Researcher: The target is small ribosomal subunit protein bS6: MNRAYELMVIIDADVADAENKVVVDRVEELIGAAGGELSSTDRWGRRKFAYLINHKAEGYYVVFEFTADPAKLDPMDRFLRLADEVVRHKLIRLPEAEAERRSLAAMAAED

The starting minibinder is: NSSESEEELRRSKKLQAKVLEDFLKEVENMSQEEILKEAKELLKKAKEIARRYKGATVLVVNAELIIEGYEEKGIDQREVIKGQIEMLKQ

Here is the predicted structure of the unmutated complex.
Amino acid sequence: MNRAYELMVIIDADVADAENKVVVDRVEELIGAAGGELSSTDRWGRRKFAYLINHKAEGYYVVFEFTADPAKLDPMDRFLRLADEVVRHKLIRLPEAEAERRSLAAMAAED
Amino acid sequence: NSSESEEELRRSKKLQAKVLEDFLKEVENMSQEEILKEAKELLKKAKEIARRYKGATVLVVNAELIIEGYEEKGIDQREVIKGQIEMLKQ
């Protein structure tokens, strides 16, 4: 049921640190609500864009590695699509062999 | 292992930076139309890398932003790519 994922989020760098933390905390909360387990949260830093993206000039990059039930991730996707502070997000499901290589808990979906 | 995961991430960032550096050299004398074609190939490569390297979803998004900049905005992305490389080397 659970699968391994990598999620990248670009957060508007002009928001206060507290609002940045709210976004990160909410993602972690929604991963847990999806029956998931967070493996890592890595903050990569800030970068100015060459043009405004969703009216933002600069982004703060965060990468999450986690497992979760794919059927329960829609609330997280909806949050990230609707949050004013989120410039971009990209969710990639990891191949099972790569999840095993990273020592992530891979759950077999009910077949 | 957290220590192995951090080392793996550092190696992945180094690889991503090298991929972008090589891209900049490859396209140095190309027209913007030629660069856009090469950026689409970069995206294909980034997707393959993201299947095998921790944190390489960032390279996929970086390649997508490069393509958008050239295709949608008509803006030379080479300064953007240099900034992406700097972020990866932090």
């Amino acid at each position: 049921m659970n699968r391994a994922y990598e999620l990248m989020v670009i957060i508007d760098a002009d928001v206060a640190d507290a609002e940045n933390k709210v976004v990160v905390d909410r993602v972690e909360e929604l991963i847990g609500a999806a029956g998931g387990e967070l493996s890592s949260t890595d903050r990569w830093g800030r970068r100015k864009f060459a043009y405004l993206i969703n009216h933002k000039a600069e982004g703060y990059y965060v990468v999450f590695e986690f497992t979760a039930d794919p059927a329960k991730l829609d609330p997280m996707d909806r949050f990230l699509r609707l949050a004013d502070e989120v410039v971009r997000h990209k969710l990639i499901r990891l191949p099972e062999a790569e999840a095993e290589r990273r020592s992530l808990a891979a759950m077999a979906a009910e077949d | 292992n957290s220590s192995e995961s951090e080392e793996e991430l550092r190696r992945s960032k180094k690889l991503q930076a090298k991929v972008l550096e090589d891209f900049l050299k490859e396209v140095e004398n190309m027209s913007q139309e030629e660069i856009l074609k090469e950026a689409k190939e970069l995206l294909k490569k980034a997707k393959e890398i993201a299947r095998r390297y921790k944190g390489a979803t960032v390279l996929v998004v970086n390649a997508e932003l490069i393509i958008e900049g050239y295709e949608e905005k008509g803006i030379d992305q080479r300064e953007v790519i240099k900034g992406q490389i700097e972020m990866l080397k932090q």

Modeller: All structures and binding outcomes here are computed, not measured.

Researcher: The first variant makes the swaps p.Gly83Glu and p.Glu86Asp in binder helix 4. Gly83 has no stable contact, and Glu86 grazes target Arg47. Does it bind more tightly than the start?

Modeller: No, it is predicted to bind about as tightly, so the start remains the parent sequence. Glu83 just reaches target Lys48, while Asp86 has no lasting partner. Both positions seem peripheral.

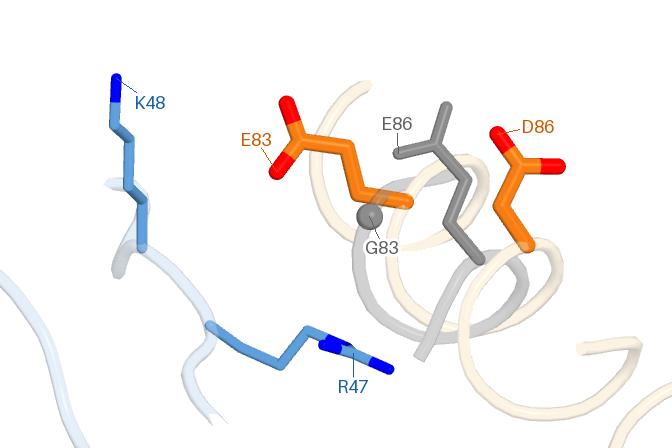
The swaps p.Gly83Glu and p.Glu86Asp near target Arg47 and Lys48, with old side chains gray, new ones orange and target residues blue. Each close-up shows one of several predicted models, with close polar atoms joined by dashes; the discussion ignores those that don't recur across predictions.

Researcher: Does p.Gln16Leu with p.Lys54Gln outperform the parent sequence? Gln16 in helix 1 brushes target Trp44, and loop residue Lys54 forms a salt bridge with target Glu65.

Modeller: No, it is predicted to underperform badly. Leu16 makes no persistent contact. Gln54 hydrogen-bonds to target Glu65 and rests against Arg102, but a neutral amide probably substitutes poorly for a positive charge beside glutamate.

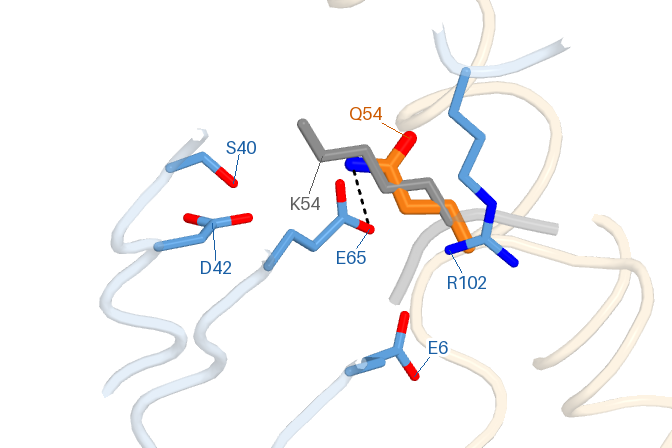
The p.Lys54Gln swap with target Glu6, Ser40, Asp42, Glu65 and Arg102.

Researcher: Pair p.Lys54Gln with p.Val58Ile instead. Val58 in helix 3 sits against target Met8, Trp44 and Tyr61. How does predicted affinity change?

Modeller: Predicted affinity falls sharply. Ile58 keeps those partners and adds target Val63, while Gln54 lies against target Arg102, without the salt bridge. That shared loss implicates the missing charge, though neither variant isolates it.

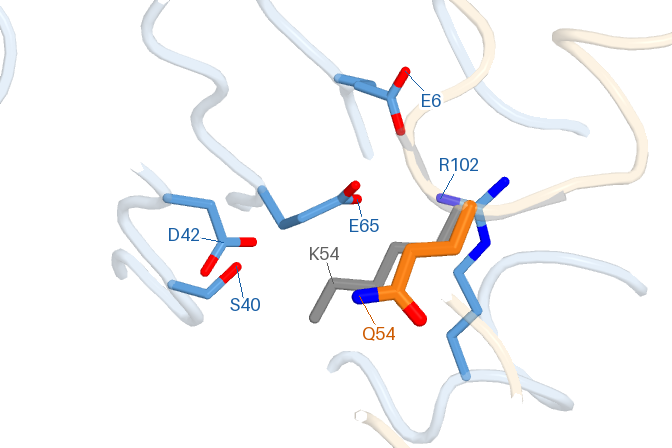
The p.Lys54Gln swap in this variant, near target Asp42, Glu65 and Arg102.

Researcher: I only have budget for variants that improve binding. Does p.Arg52Met with p.Glu64His qualify? Arg52 in helix 2 has a backbone hydrogen bond with target Arg101, and Glu64 in helix 3 pairs with target Lys90.

Modeller: It doesn't; predicted binding goes down. Met52 only skims target Glu98 and Arg101, and His64 finds no stable partner. Losing the salt bridge, the hydrogen bond or both could account for it.

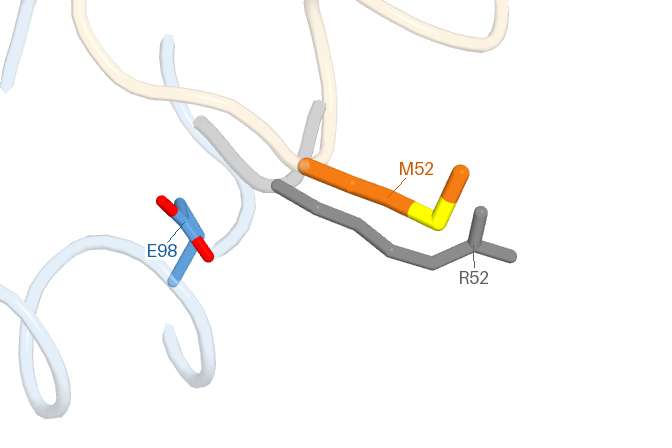
The p.Arg52Met swap beside target Glu98.

Researcher: In helix 3, Val61 nestles against target Met8 and Lys90, and Glu68 forms a salt bridge with target Arg88. Do p.Val61Leu and p.Glu68Leu make binding tighter?

Modeller: No, modelled binding is much weaker. Leu61 contacts target Met8, Ile10 and Arg88, leaving Lys90, while Leu68 hardly reaches Arg88. The extra hydrophobic bulk apparently cannot replace the charge pair.

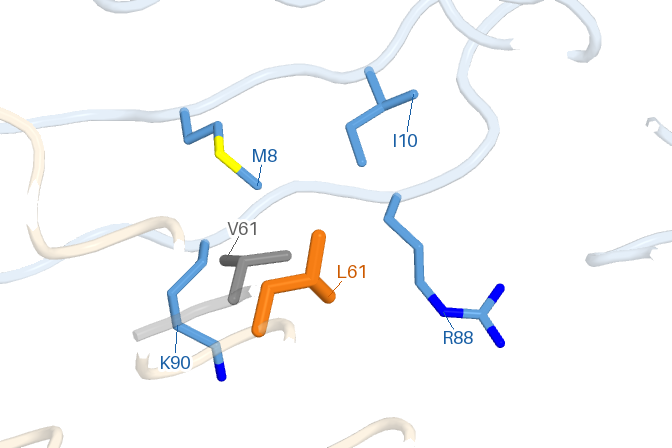
The p.Val61Leu swap among target Met8, Ile10, Arg88 and Lys90.

Researcher: Next come p.Ala50Leu in helix 2 and p.Leu65Tyr in helix 3. Ala50 lightly touches target Ile92, Leu94 and Arg102; Leu65 grazes target Tyr51, Ile53, Tyr61 and Arg88. Does this variant outperform the parent sequence?

Modeller: No, it underperforms in the prediction. Leu50 gains packing with target Ile92 and a backbone hydrogen bond with Arg102, and Tyr65 meets target Ile53. However, binder Val58 loses target Met8, so the larger residues may unsettle the fit.

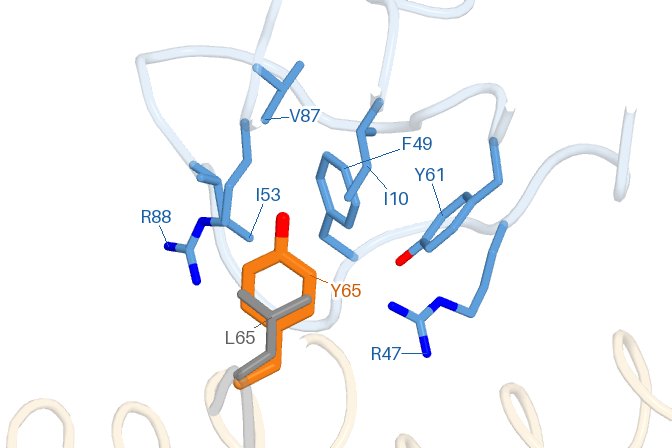
The p.Leu65Tyr swap with target residues including Ile53, Tyr61 and Arg88.

Researcher: Describe the change in predicted affinity from p.Arg51Met and p.Tyr53Glu. Arg51 in helix 2 leans on target Pro95, and loop residue Tyr53 has a backbone hydrogen bond with target Arg102.

Modeller: Predicted affinity rises, and this variant becomes the parent sequence. Met51 contacts target Ile92 as well as Pro95, and Glu53 keeps the backbone bond. Added packing or a negative charge near target Arg102 could help, but their effects aren't separated.

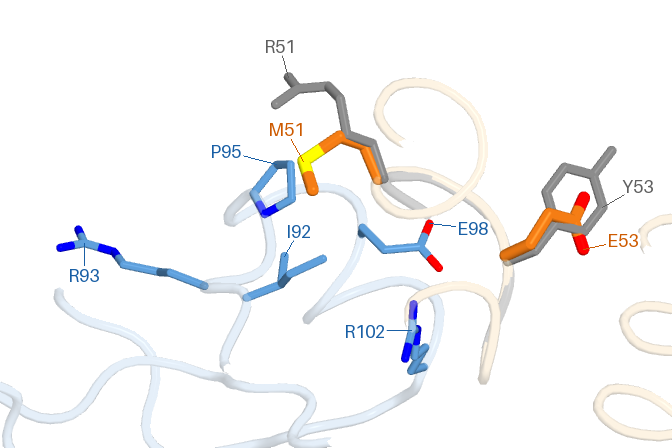
The swaps p.Arg51Met and p.Tyr53Glu near target Ile92, Pro95 and Arg102.

Researcher: Does p.Lys73Gln with p.Gln84His earn a place in my budget? Lys73 in helix 3 lies against target Tyr51, and Gln84 in helix 4 against target Arg47.

Modeller: It doesn't; predicted binding is flat. Gln73 keeps its contact, while His84 only brushes target Arg47 and Tyr61. The packing from Gln84 may matter little.

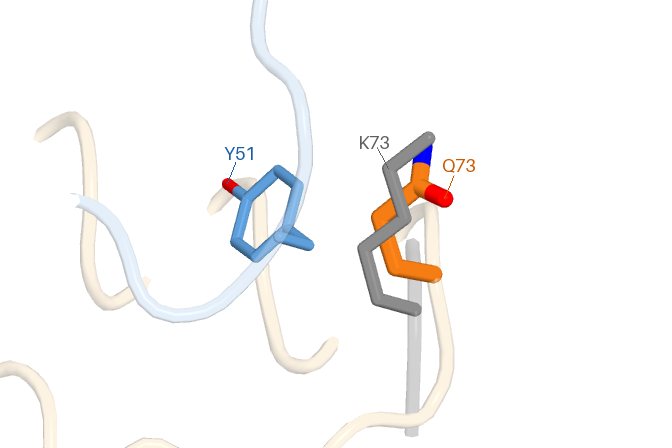
The p.Lys73Gln swap beside target Tyr51.

Researcher: Now take p.Met51Lys and p.Thr57Ser. Met51 covers target Ile92 and Pro95. Thr57 in helix 3 hydrogen-bonds to target Glu6 and also contacts Met8, Lys90 and Ile92. Does this bind more tightly?

Modeller: No, it is expected to bind about as tightly, so neither swap is kept. Lys51 retains only target Pro95. Ser57 loses target Met8 and Lys90 but keeps Ile92 and the bonds to Glu6, suggesting the hydroxyl matters more than threonine's methyl.

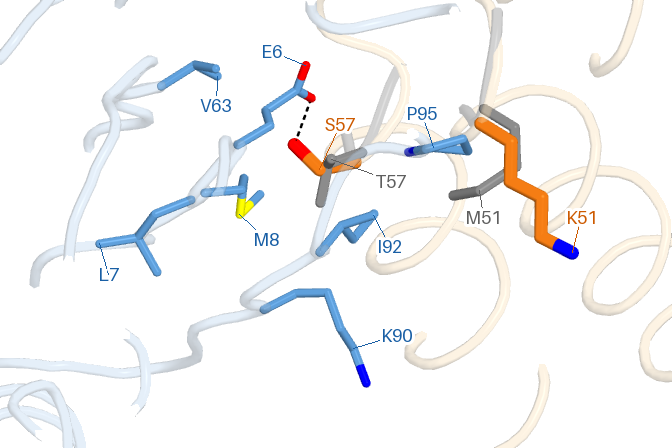
The swaps p.Thr57Ser and p.Met51Lys near target Glu6, Met8, Lys90, Ile92 and Pro95.

Researcher: Does p.Met51Lys outperform the parent sequence when paired with p.Lys73His, which replaces the lysine resting on target Tyr51?

Modeller: Yes, it is predicted to outperform by a wide margin, and both swaps join the parent sequence. Lys51 contacts target Pro95, and His73 meets target Tyr51, perhaps with a favorable ring-to-ring fit. Binder Lys54 gains a salt bridge with target Asp42 and regains packing with Glu65, although binder Lys13 nears the like-charged target Arg47. Histidine is a plausible contributor, but neither swap appears alone.

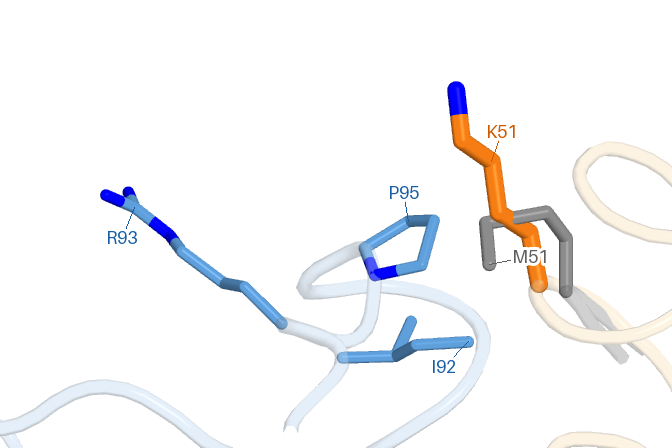
The p.Met51Lys swap with target Ile92, Arg93 and Pro95.

Researcher: What happens to predicted affinity with p.Leu9Phe and p.Val58Glu? Leu9 in helix 1 touches target Asp42 and Trp44, while Val58 covers target Met8, Trp44 and Tyr61.

Modeller: Predicted affinity falls steeply. Phe9 keeps only target Trp44. Glu58 trades target Tyr61 for a salt bridge with Arg47, yet still sits against Met8 and Trp44, where burying a charge is probably costly. Binder Lys54 also loses its bridge to target Asp42.

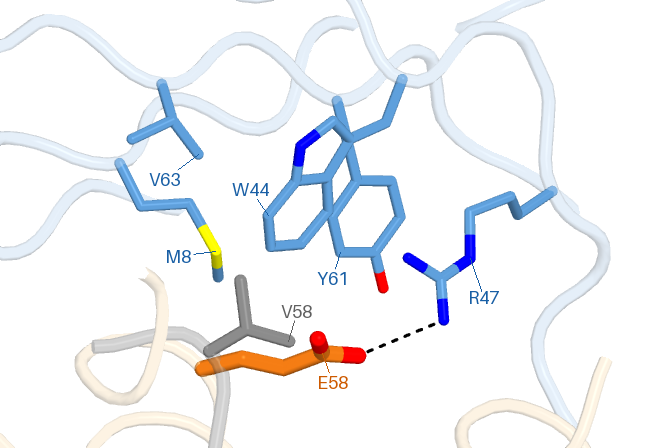
The p.Val58Glu swap among target Met8, Trp44, Arg47, Tyr61 and Val63.

Researcher: Would p.Arg52Pro with p.Leu65Tyr qualify for the budget? Arg52 now skims target Glu98, Arg101 and Arg102. Leu65 contacts target Tyr51 and Ile53, with a backbone hydrogen bond to the former.

Modeller: It wouldn't; computed binding goes down. Both positions keep their contacts, and Tyr65 adds target Arg88, so the contacts don't explain it. Proline may strain helix 2, and both variants carrying Tyr65 fare worse.

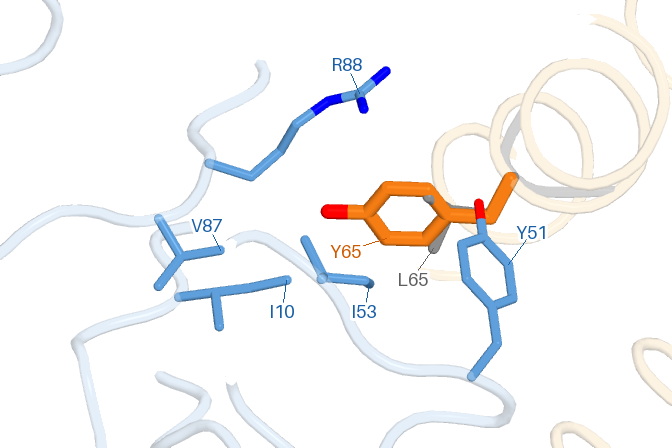
The p.Leu65Tyr swap near target Tyr51, Ile53 and Arg88.

Researcher: Glu53 has its backbone bond with target Arg102, and Glu68 its salt bridge with target Arg88. Does a variant with p.Glu53Asp and p.Glu68Leu bind more tightly?

Modeller: No, it is predicted to bind far less tightly. Both interactions disappear: Asp53 merely grazes target Glu6, Glu98 and Arg102, and Leu68 grazes target Tyr51 and Arg88. A second large drop involving Leu68 suggests that its salt bridge matters.

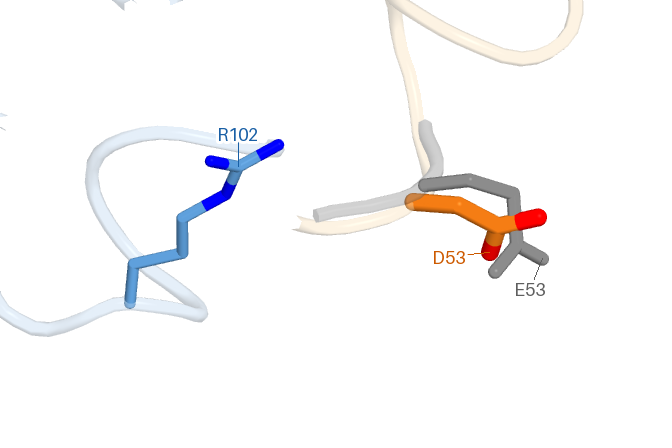
The p.Glu53Asp swap beside target Arg102.

Researcher: Does p.Lys13Arg with p.Arg52Val outperform the parent sequence? Lys13 in helix 1 lies on target Trp44 near Arg47, and Arg52 has only its glancing contacts.

Modeller: No, they are predicted to perform alike. Both new residues keep the old contacts, including the like-charge approach to target Arg47. Elsewhere, new hydrogen bonds to target Asp42 and Arg46 may offset losses that include binder Lys54's bridge to target Glu65.

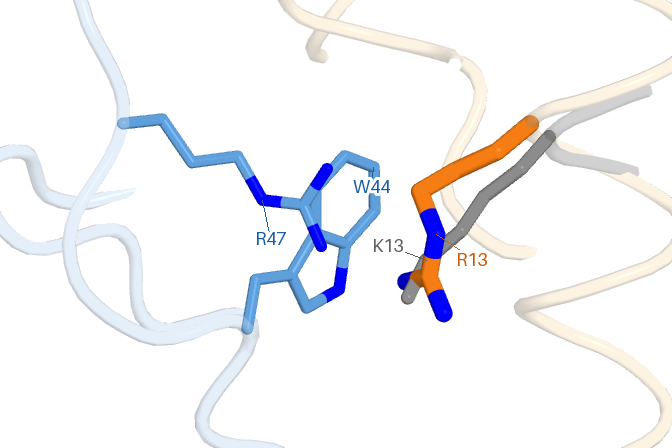
The p.Lys13Arg swap with target Trp44 and Arg47.

Researcher: Describe the predicted effect of p.Ala56Val and p.Met87Lys. Ala56 in helix 3 makes a backbone hydrogen bond with target Glu6. Met87 in helix 4 presses against target Arg47 and Tyr61, with a backbone bond to Arg47.

Modeller: Predicted affinity falls a long way. Val56 keeps its bond, but Lys87 scarcely reaches target Arg46 and Arg47, plausibly because they repel it. Binder Thr57 and Val58 also lose target Met8, which either swap could cause.

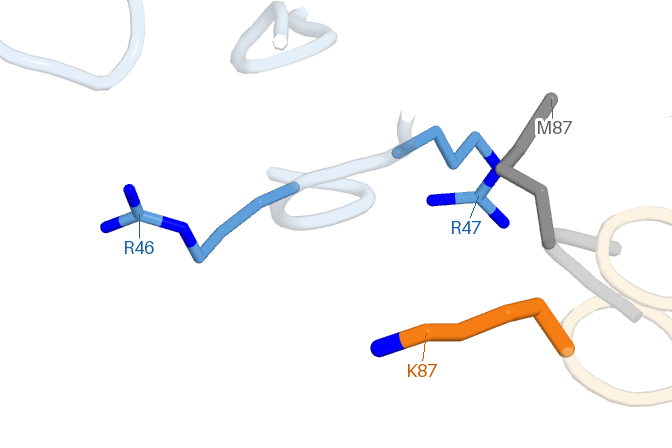
The p.Met87Lys swap near target Arg46 and Arg47, with the old binder overlaid on the new pose.

Researcher: Is p.Lys51Tyr with p.Ile75Arg worth funding? Lys51 rests on target Pro95, and loop residue Ile75 on target Tyr51.

Modeller: It isn't; predicted binding drops heavily. The binder's new tyrosine contacts target Ile92 and Pro95, but Arg75 only brushes target Ala50. Target Tyr51 loses both the isoleucine and a backbone bond with binder Gly69, which seems the likelier cause.

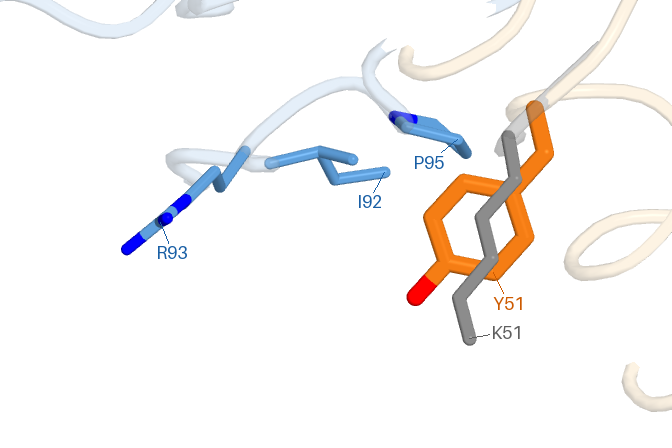
The p.Lys51Tyr swap with target Ile92, Arg93 and Pro95.

Researcher: Do p.Lys13Arg and p.Lys51Arg, replacing the lysines against target Trp44 and Pro95 respectively, give tighter binding?

Modeller: No, modelled binding is about as tight. The arginines preserve charge and contacts, which probably explains the tolerance, although binder Lys54 loses its bridge to target Glu65 and binder Leu88 leaves target Trp44.

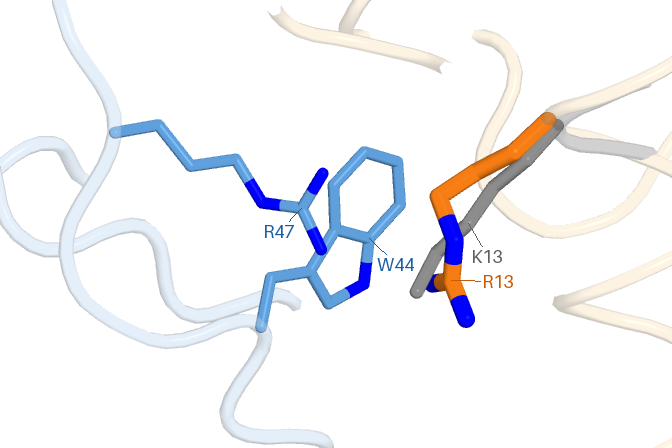
The p.Lys13Arg swap in this variant, beside target Trp44 and Arg47.

Researcher: Which design is best overall?

Modeller: The one carrying p.Arg51Lys, p.Tyr53Glu and p.Lys73His relative to the start. It is predicted to bind far better, with a confidently modelled interface. Its sequence is: NSSESEEELRRSKKLQAKVLEDFLKEVENMSQEEILKEAKELLKKAKEIAKREKGATVLVVNAELIIEGYEEHGIDQREVIKGQIEMLKQ

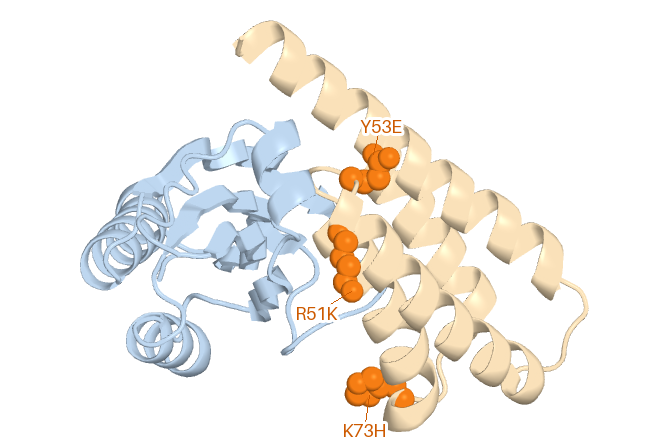
The final complex, with the target pale blue, the binder pale orange and side chains differing from the start as orange spheres.

Researcher: What does this target want from a binder?

Modeller: The swaps come in pairs, so individual roles are inferences. The predictions favor hydrophobic side chains at binder Val58, Val61 and Met87, covering target Met8, Trp44 and Tyr61. Binder Leu65, His73 and Ile75 gather around target Tyr51, while backbone bonds from binder residues 55 to 57 and a hydroxyl at 57 hold target Glu6.

They also favor complementary charges: binder Lys54 beside target Asp42 and Glu65, binder Glu64 beside target Lys90, binder Glu68 beside target Arg88, and possibly binder Glu53 near target Arg102. Binder positions 13 and 51 accept lysine or arginine.

The predictions argue against neutralizing binder positions 54, 64 or 68, introducing glutamate at 58 or a positive charge at 75 or 87, and placing tyrosine at 65.